Scientist: The target is a cation-binding protein from Actinomycetes: MDAARLIAWDHELRSAHSRLRAALAATREALDQGGSAPDATSELVLYCIGFCAALDGHHGAEDRMLFPALRTEHPELGGVIDKLMQDHSMLAHLLGSLRTAAERGDDAPTIAGHLDGIAAIMESHFRFEEREILEPLRALALDGDVKTVLGPL

The starting design is a 69-residue minibinder: GVADRLRRYLRDIERQELTPEQRAEFEFKKRVYLRIIEIIESEPDLKKQMRRIARTMSQELPVLVRFLQ

What is the site like?

Colleague: It is mostly helical, taking in target residues from Ala22 to Glu29 and Ala40 to Ala54, plus Glu103 and the loop residues Pro152 and Leu153. Every structure and outcome here is computed, with no binding measured.

Scientist: The start has no reliable pose to give contacts. True or false: with p.Val2Leu/p.Ser58Glu, it binds about equally well?

Colleague: False; the mutant is predicted to bind better and becomes the current lead. Leu2, on binder helix 1, rests against target Ser42, and Glu58, on helix 3, against target Ala53, Ala54 and Pro152. Longer side chains may help, but neither change can be credited alone.

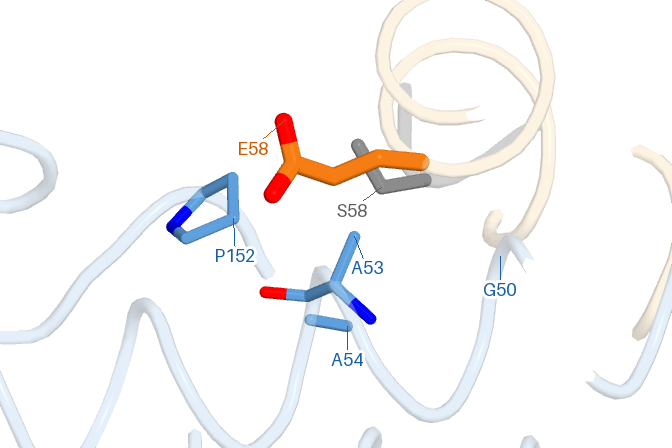
The p.Ser58Glu change, old side chain gray and new orange, with target Gly50, Ala53, Ala54 and Pro152 in blue. Here and below, any dashes link polar atoms that lie close in one sampled model; the text follows the consensus of the predictions, so the two can differ.

Scientist: Binder Leu61, on helix 3, lies against target Tyr47 and Gly50. After p.Leu61Ser, how well does it bind?

Colleague: Far less well, by prediction, with no dependable pose. Serine is probably too small and polar to cover the surface beside that glycine.

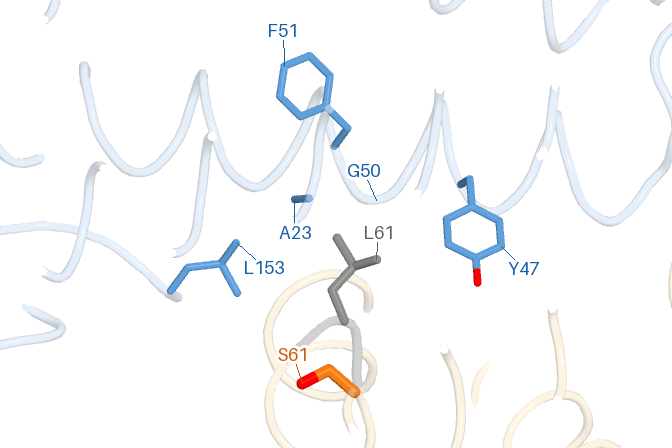
The p.Leu61Ser change near target Tyr47, Gly50 and Leu153.

Scientist: Would you anticipate weaker binding from p.Leu2Arg, replacing the leucine on target Ser42?

Colleague: Yes, much weaker binding is expected, and the binder's placement becomes uncertain. A long, charged side chain likely cannot pack as leucine does.

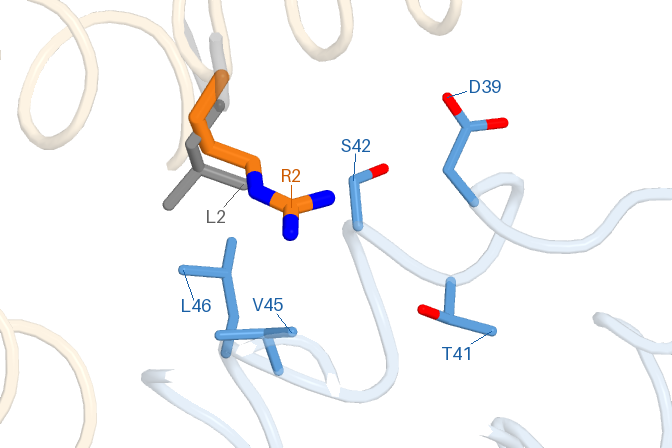
The p.Leu2Arg mutant laid onto the earlier pose, near target Asp39, Ser42 and Val45.

Scientist: The binder's Leu46, on helix 3, has no consistent target contact. What does p.Leu46Arg do to complex formation?

Colleague: It is predicted to favour it strongly, so the change stays. Arg46 grazes target Glu103, and binder Arg5 now meets target Ser42. Opposite charges may help, though such light contact hardly explains so large a gain.

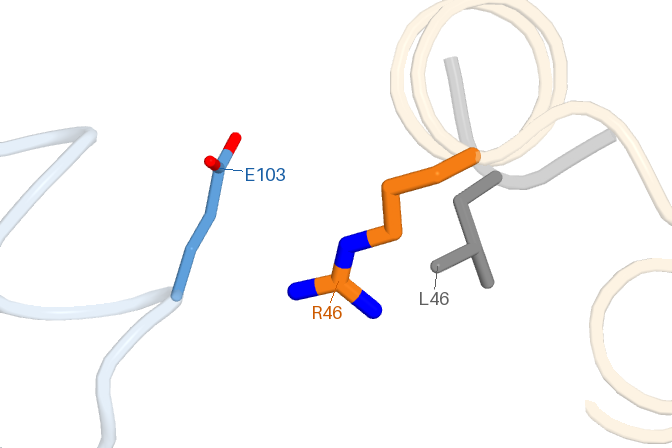
The binder's p.Leu46Arg change beside target Glu103.

Scientist: Binder Leu64, on helix 3, leans on target Tyr47. Is p.Leu64Tyr enhancing, neutral or detrimental?

Colleague: Strongly detrimental to predicted affinity. The tyrosine keeps that contact and adds a hydrogen bond to Tyr47, but binder Arg5 loses target Ala40 and Ser42, and binder Leu61 loses target Gly50. The larger ring may shift the whole binder.

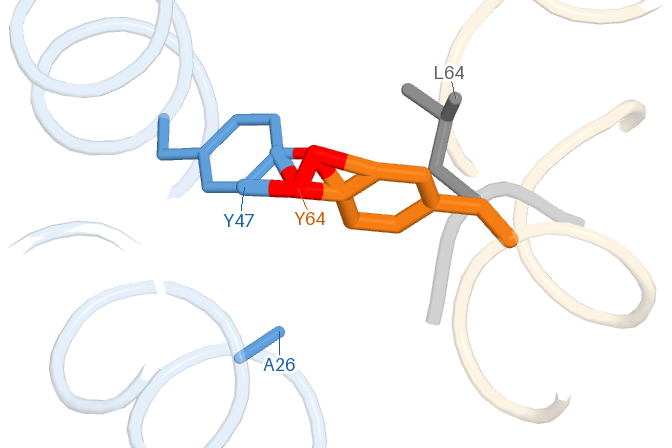
The p.Leu64Tyr change with target Ala26 and Tyr47.

Scientist: True or false: p.Leu2Ala, shortening the side chain on target Ser42, binds about as well as the current lead?

Colleague: False; modelled binding is far worse, and no clear pose emerges. Alanine presumably lacks the reach, as the starting valine may.

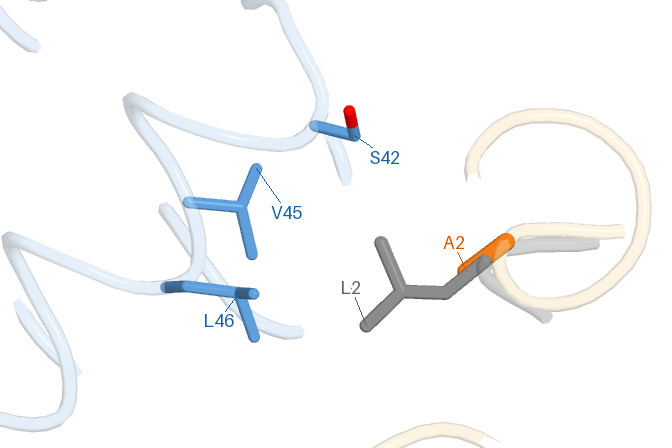
The p.Leu2Ala mutant laid onto the earlier pose, with target Ser42, Val45 and Leu46.

Scientist: Binder Arg5, on helix 1, hydrogen-bonds to the target's Ala40 backbone and touches its Ser42, while binder Leu64 meets target Tyr47. How is binding after p.Arg5Leu/p.Leu64Phe?

Colleague: It is predicted to be much poorer. Leu5 touches target Asp39 instead, Phe64 stays on Tyr47, and binder Glu58 loses target Ala54. Leucine's side chain cannot make that hydrogen bond, but a ring again occupies position 64, so either change could be responsible.

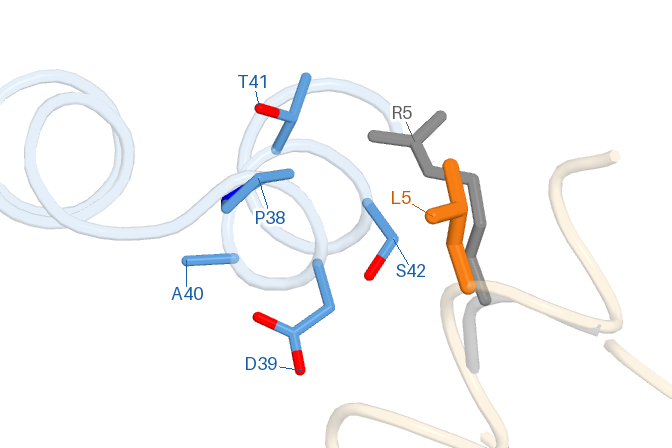
The p.Arg5Leu change near target Asp39, Ala40 and Ser42.

Scientist: Binder Val65, on helix 3, covers target Ala22 and Ala23. Would you expect p.Val65Ala to weaken binding?

Colleague: Yes, a large loss is expected. Ala65 reaches only Ala22, and binder Arg5 loses target Ala40 and Ser42. Those small target alanines probably need valine's bulk opposite them.

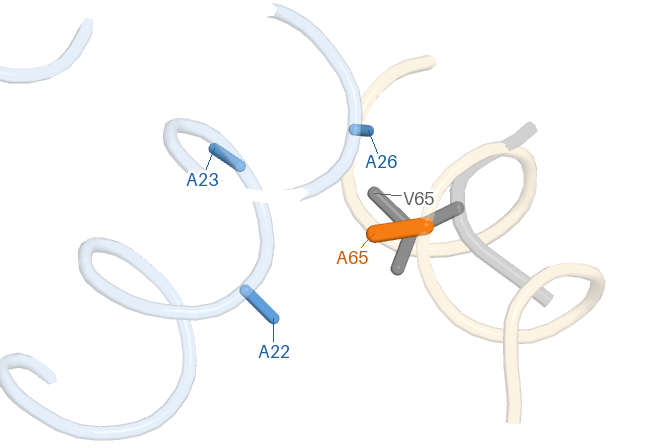
The p.Val65Ala change facing target Ala22, Ala23 and Ala26.

Scientist: Binder Glu58 sits on target Ala53, Ala54 and Pro152. What is the prediction for p.Glu58Ile?

Colleague: Complex formation is predicted to be favoured, making this the current lead. Ile58 keeps those contacts and adds target Leu153; this nonpolar patch likely prefers a hydrocarbon to a charge. Binder Arg46 gains a salt bridge to target Glu103. However, binder Asp12 nears the like-charged target Asp39, binder Arg5 loses target Ala40 and Ser42, and binder Leu61 leaves target Gly50.

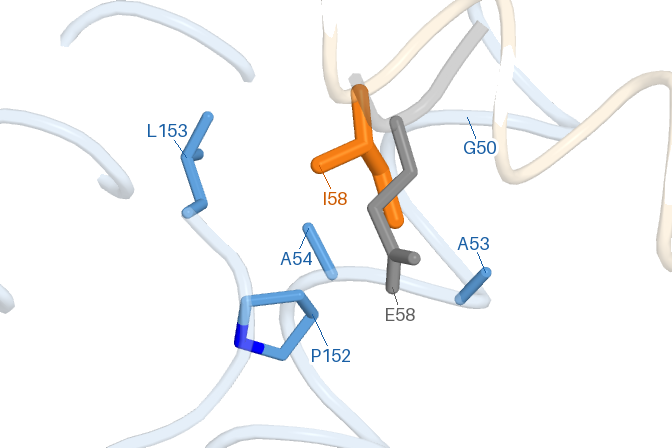
The p.Glu58Ile change with target Ala53, Ala54, Pro152 and Leu153.

Scientist: Binder Lys29, on helix 2, forms a salt bridge with target Glu43. How would you classify p.Lys29His?

Colleague: As highly detrimental in the prediction, leaving no trustworthy pose. Histidine is shorter and mostly uncharged, so it probably cannot sustain the bridge.

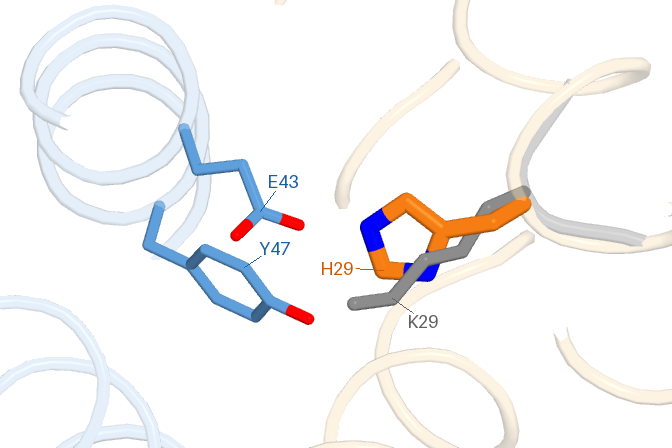
The p.Lys29His mutant laid onto the earlier pose, with target Glu43 and Tyr47.

Scientist: Suppose p.Lys29Phe replaces that same partner of target Glu43. Binding stays about equal: true or false?

Colleague: False; computed binding is far worse, and the pose is again unresolved. Hydrophobic bulk apparently cannot replace the charge.

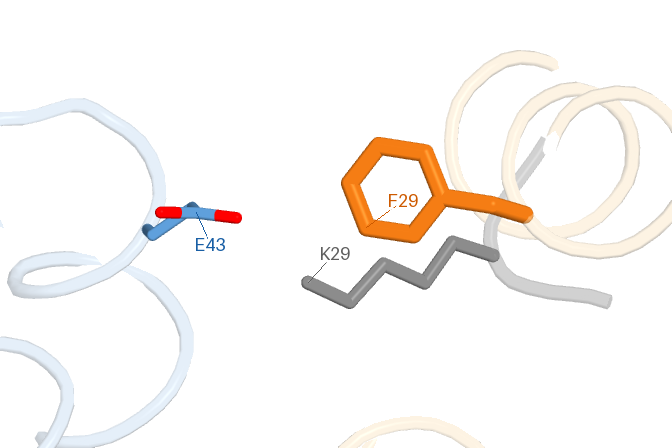
The p.Lys29Phe change beside target Glu43.

Scientist: Binder Leu68, near the end of helix 3, touches target Ala26, Glu29 and Tyr47. How well does p.Leu68Ala bind?

Colleague: Better than before, by prediction, so it is carried forward. Ala68 keeps Ala26 and Glu29 but gives up Tyr47. Binder Arg5 regains target Ala40 and Ser42, and binder Asp12 moves away from target Asp39, although Arg46's salt bridge goes. A smaller residue may let the binder settle more comfortably.

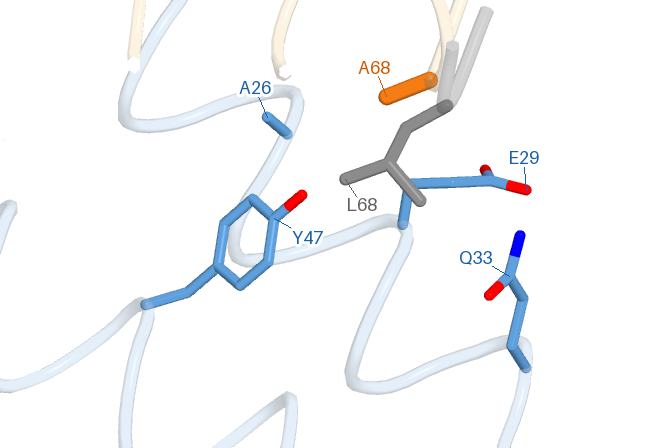
The p.Leu68Ala change near target Ala26, Glu29 and Tyr47.

Scientist: The binder's own Ala54, on helix 3, just brushes target Ile49, Gly50 and Ala53. Would you anticipate weaker binding with p.Ala54Val?

Colleague: Yes, weaker binding is predicted. Binder Val54 and Met50 now press on target Ile49, but binder Ile53 loses it, and binder Arg5 loses target Ala40 and Ser42. The branched side chain may crowd closely spaced helices.

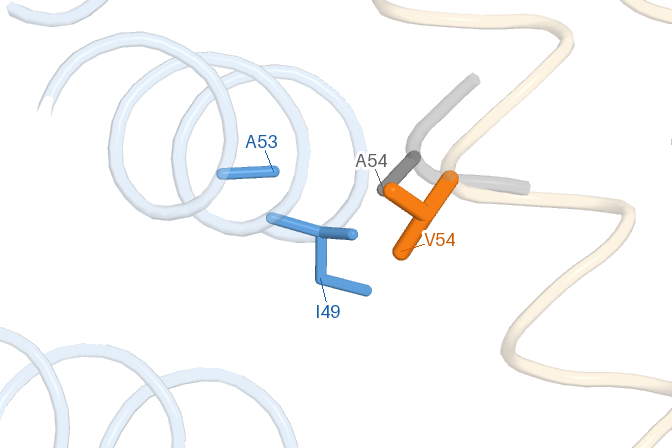
The binder's p.Ala54Val change with target Ile49 and Ala53.

Scientist: Binder Leu6, on helix 1, rests on target Ser42 and Leu46. How does p.Leu6Thr affect complex formation?

Colleague: It is predicted to be strongly disfavoured. Thr6 only skims Ser42, and is probably too short and polar to cover the target's leucine.

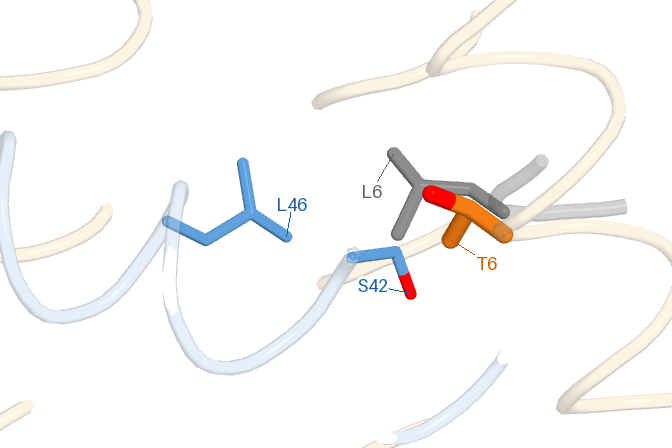
The p.Leu6Thr change with target Ser42 and Leu46.

Scientist: Back at binder Ala54, lightly touching target Ile49, Gly50 and Ala53, how do you classify p.Ala54Gly?

Colleague: Neutral for predicted affinity, and the current lead keeps alanine. Glycine makes the same faint contacts, while binder Arg46 bridges to target Glu103 and binder Met57 reaches target Gly50. Smallness seems to be what matters here.

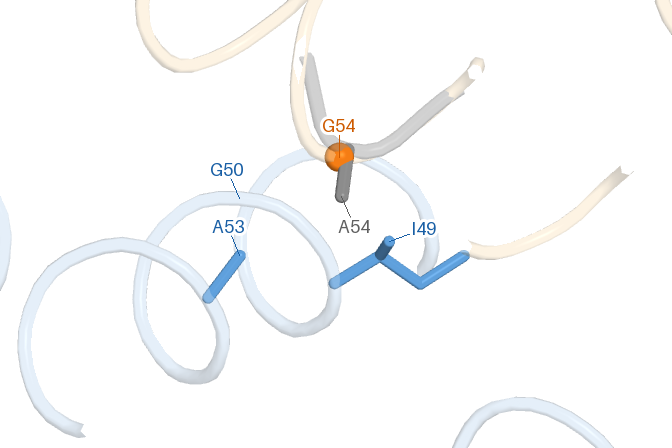
The binder's p.Ala54Gly change with target Ile49, Gly50 and Ala53.

Scientist: True or false: p.Leu6Phe, enlarging the residue on target Ser42 and Leu46, leaves binding about equal?

Colleague: False; it is modelled as far worse. Phe6 keeps both and adds target Glu43, but binder Leu2 loses target Val45, and binder Arg5 loses target Ala40 and Ser42. The ring may prop helix 1 away, so leucine seems the best fit of those tried.

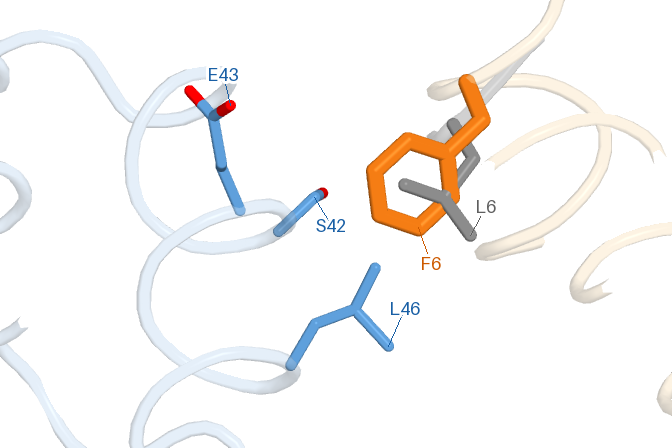
The p.Leu6Phe change with target Ser42, Glu43 and Leu46.

Scientist: On binder helix 3, Met50 touches target Glu103, and Met57 touches target Leu46 and Tyr47. How does p.Met50Arg/p.Met57Asn bind?

Colleague: Far less well in the prediction, and in a different pose. Arg50 lies against target Thr41, Val45 and Gly105, while Asn57 has no consistent contact. Lost hydrophobic packing is a plausible cause, but the changes cannot be separated.

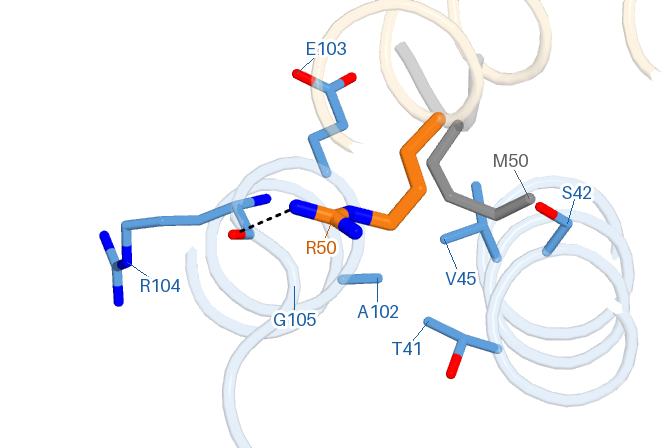
The p.Met50Arg change, with the old binder laid onto the new pose, near target Thr41, Val45, Glu103 and Gly105.

Scientist: Binder Leu2 now contacts target Ser42 and Val45. Would you expect p.Leu2Asn to bind less well?

Colleague: Yes, weaker binding is expected. Asn2 hardly reaches Ser42, and binder Arg5 loses target Ala40 and Ser42. Binder Arg8 and Tyr9 pick up target Asp39, Arg8 with a salt bridge, which may partly offset the lost nonpolar packing.

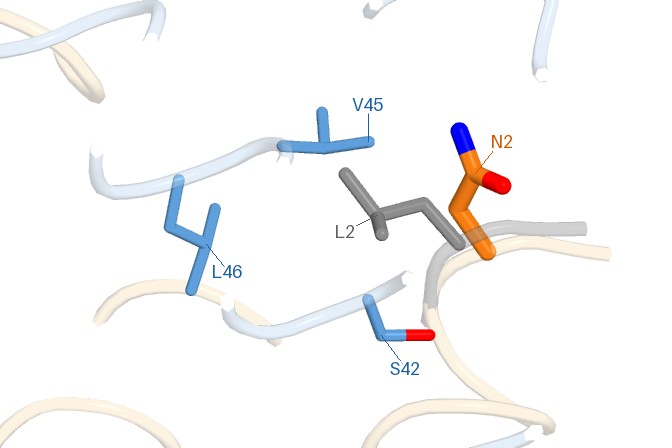
The p.Leu2Asn change with target Ser42, Val45 and Leu46.

Scientist: What do you predict for p.Lys29Gln, at the salt bridge to target Glu43?

Colleague: Complex formation is predicted to be heavily disfavoured, without a settled pose. Glutamine can hydrogen-bond but is neutral, so, like histidine and phenylalanine, it suggests a need for positive charge.

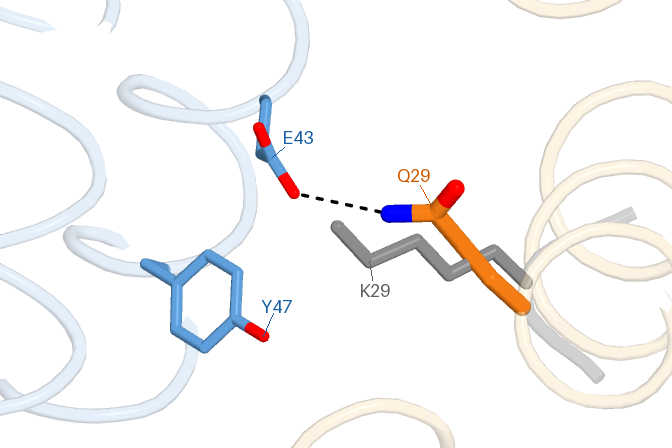
The p.Lys29Gln change with target Glu43 and Tyr47.

Scientist: Which design ranks best overall?

Colleague: The one carrying p.Val2Leu/p.Leu46Arg/p.Ser58Ile/p.Leu68Ala, with a confidently modelled interface and far better predicted binding than the start: GLADRLRRYLRDIERQELTPEQRAEFEFKKRVYLRIIEIIESEPDRKKQMRRIARTMIQELPVLVRFAQ

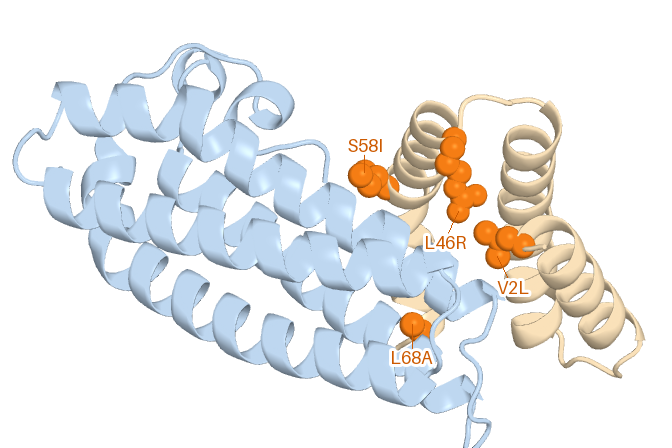
The final complex, target pale blue and binder pale orange, with side chains that differ from the start as orange spheres.

Scientist: So what does this target want from a binder?

Colleague: The predictions favour well-sized nonpolar side chains: binder Leu2 and Leu6 over target Ser42, Val45 and Leu46, binder Ile58 and Leu61 around target Leu153, binder Leu64 on target Tyr47, and binder Val65 on target Ala22. They also favour binder Lys29 paired with target Glu43, small residues at binder positions 54 and 68, and arginine at 46, although its salt bridge comes and goes.

Binder Tyr9 and Tyr33 hydrogen-bond to target Glu43, binder Arg5 reaches the target backbone, and binder Ile36, Met50, Ile53 and Met57 add packing, but no mutant changes these singly. The predictions argue against removing the charge at binder position 29, putting small or polar residues at 2, 6 and 61, trimming 65, enlarging 54, or placing aromatic rings at 6 and 64, even when they add a local contact.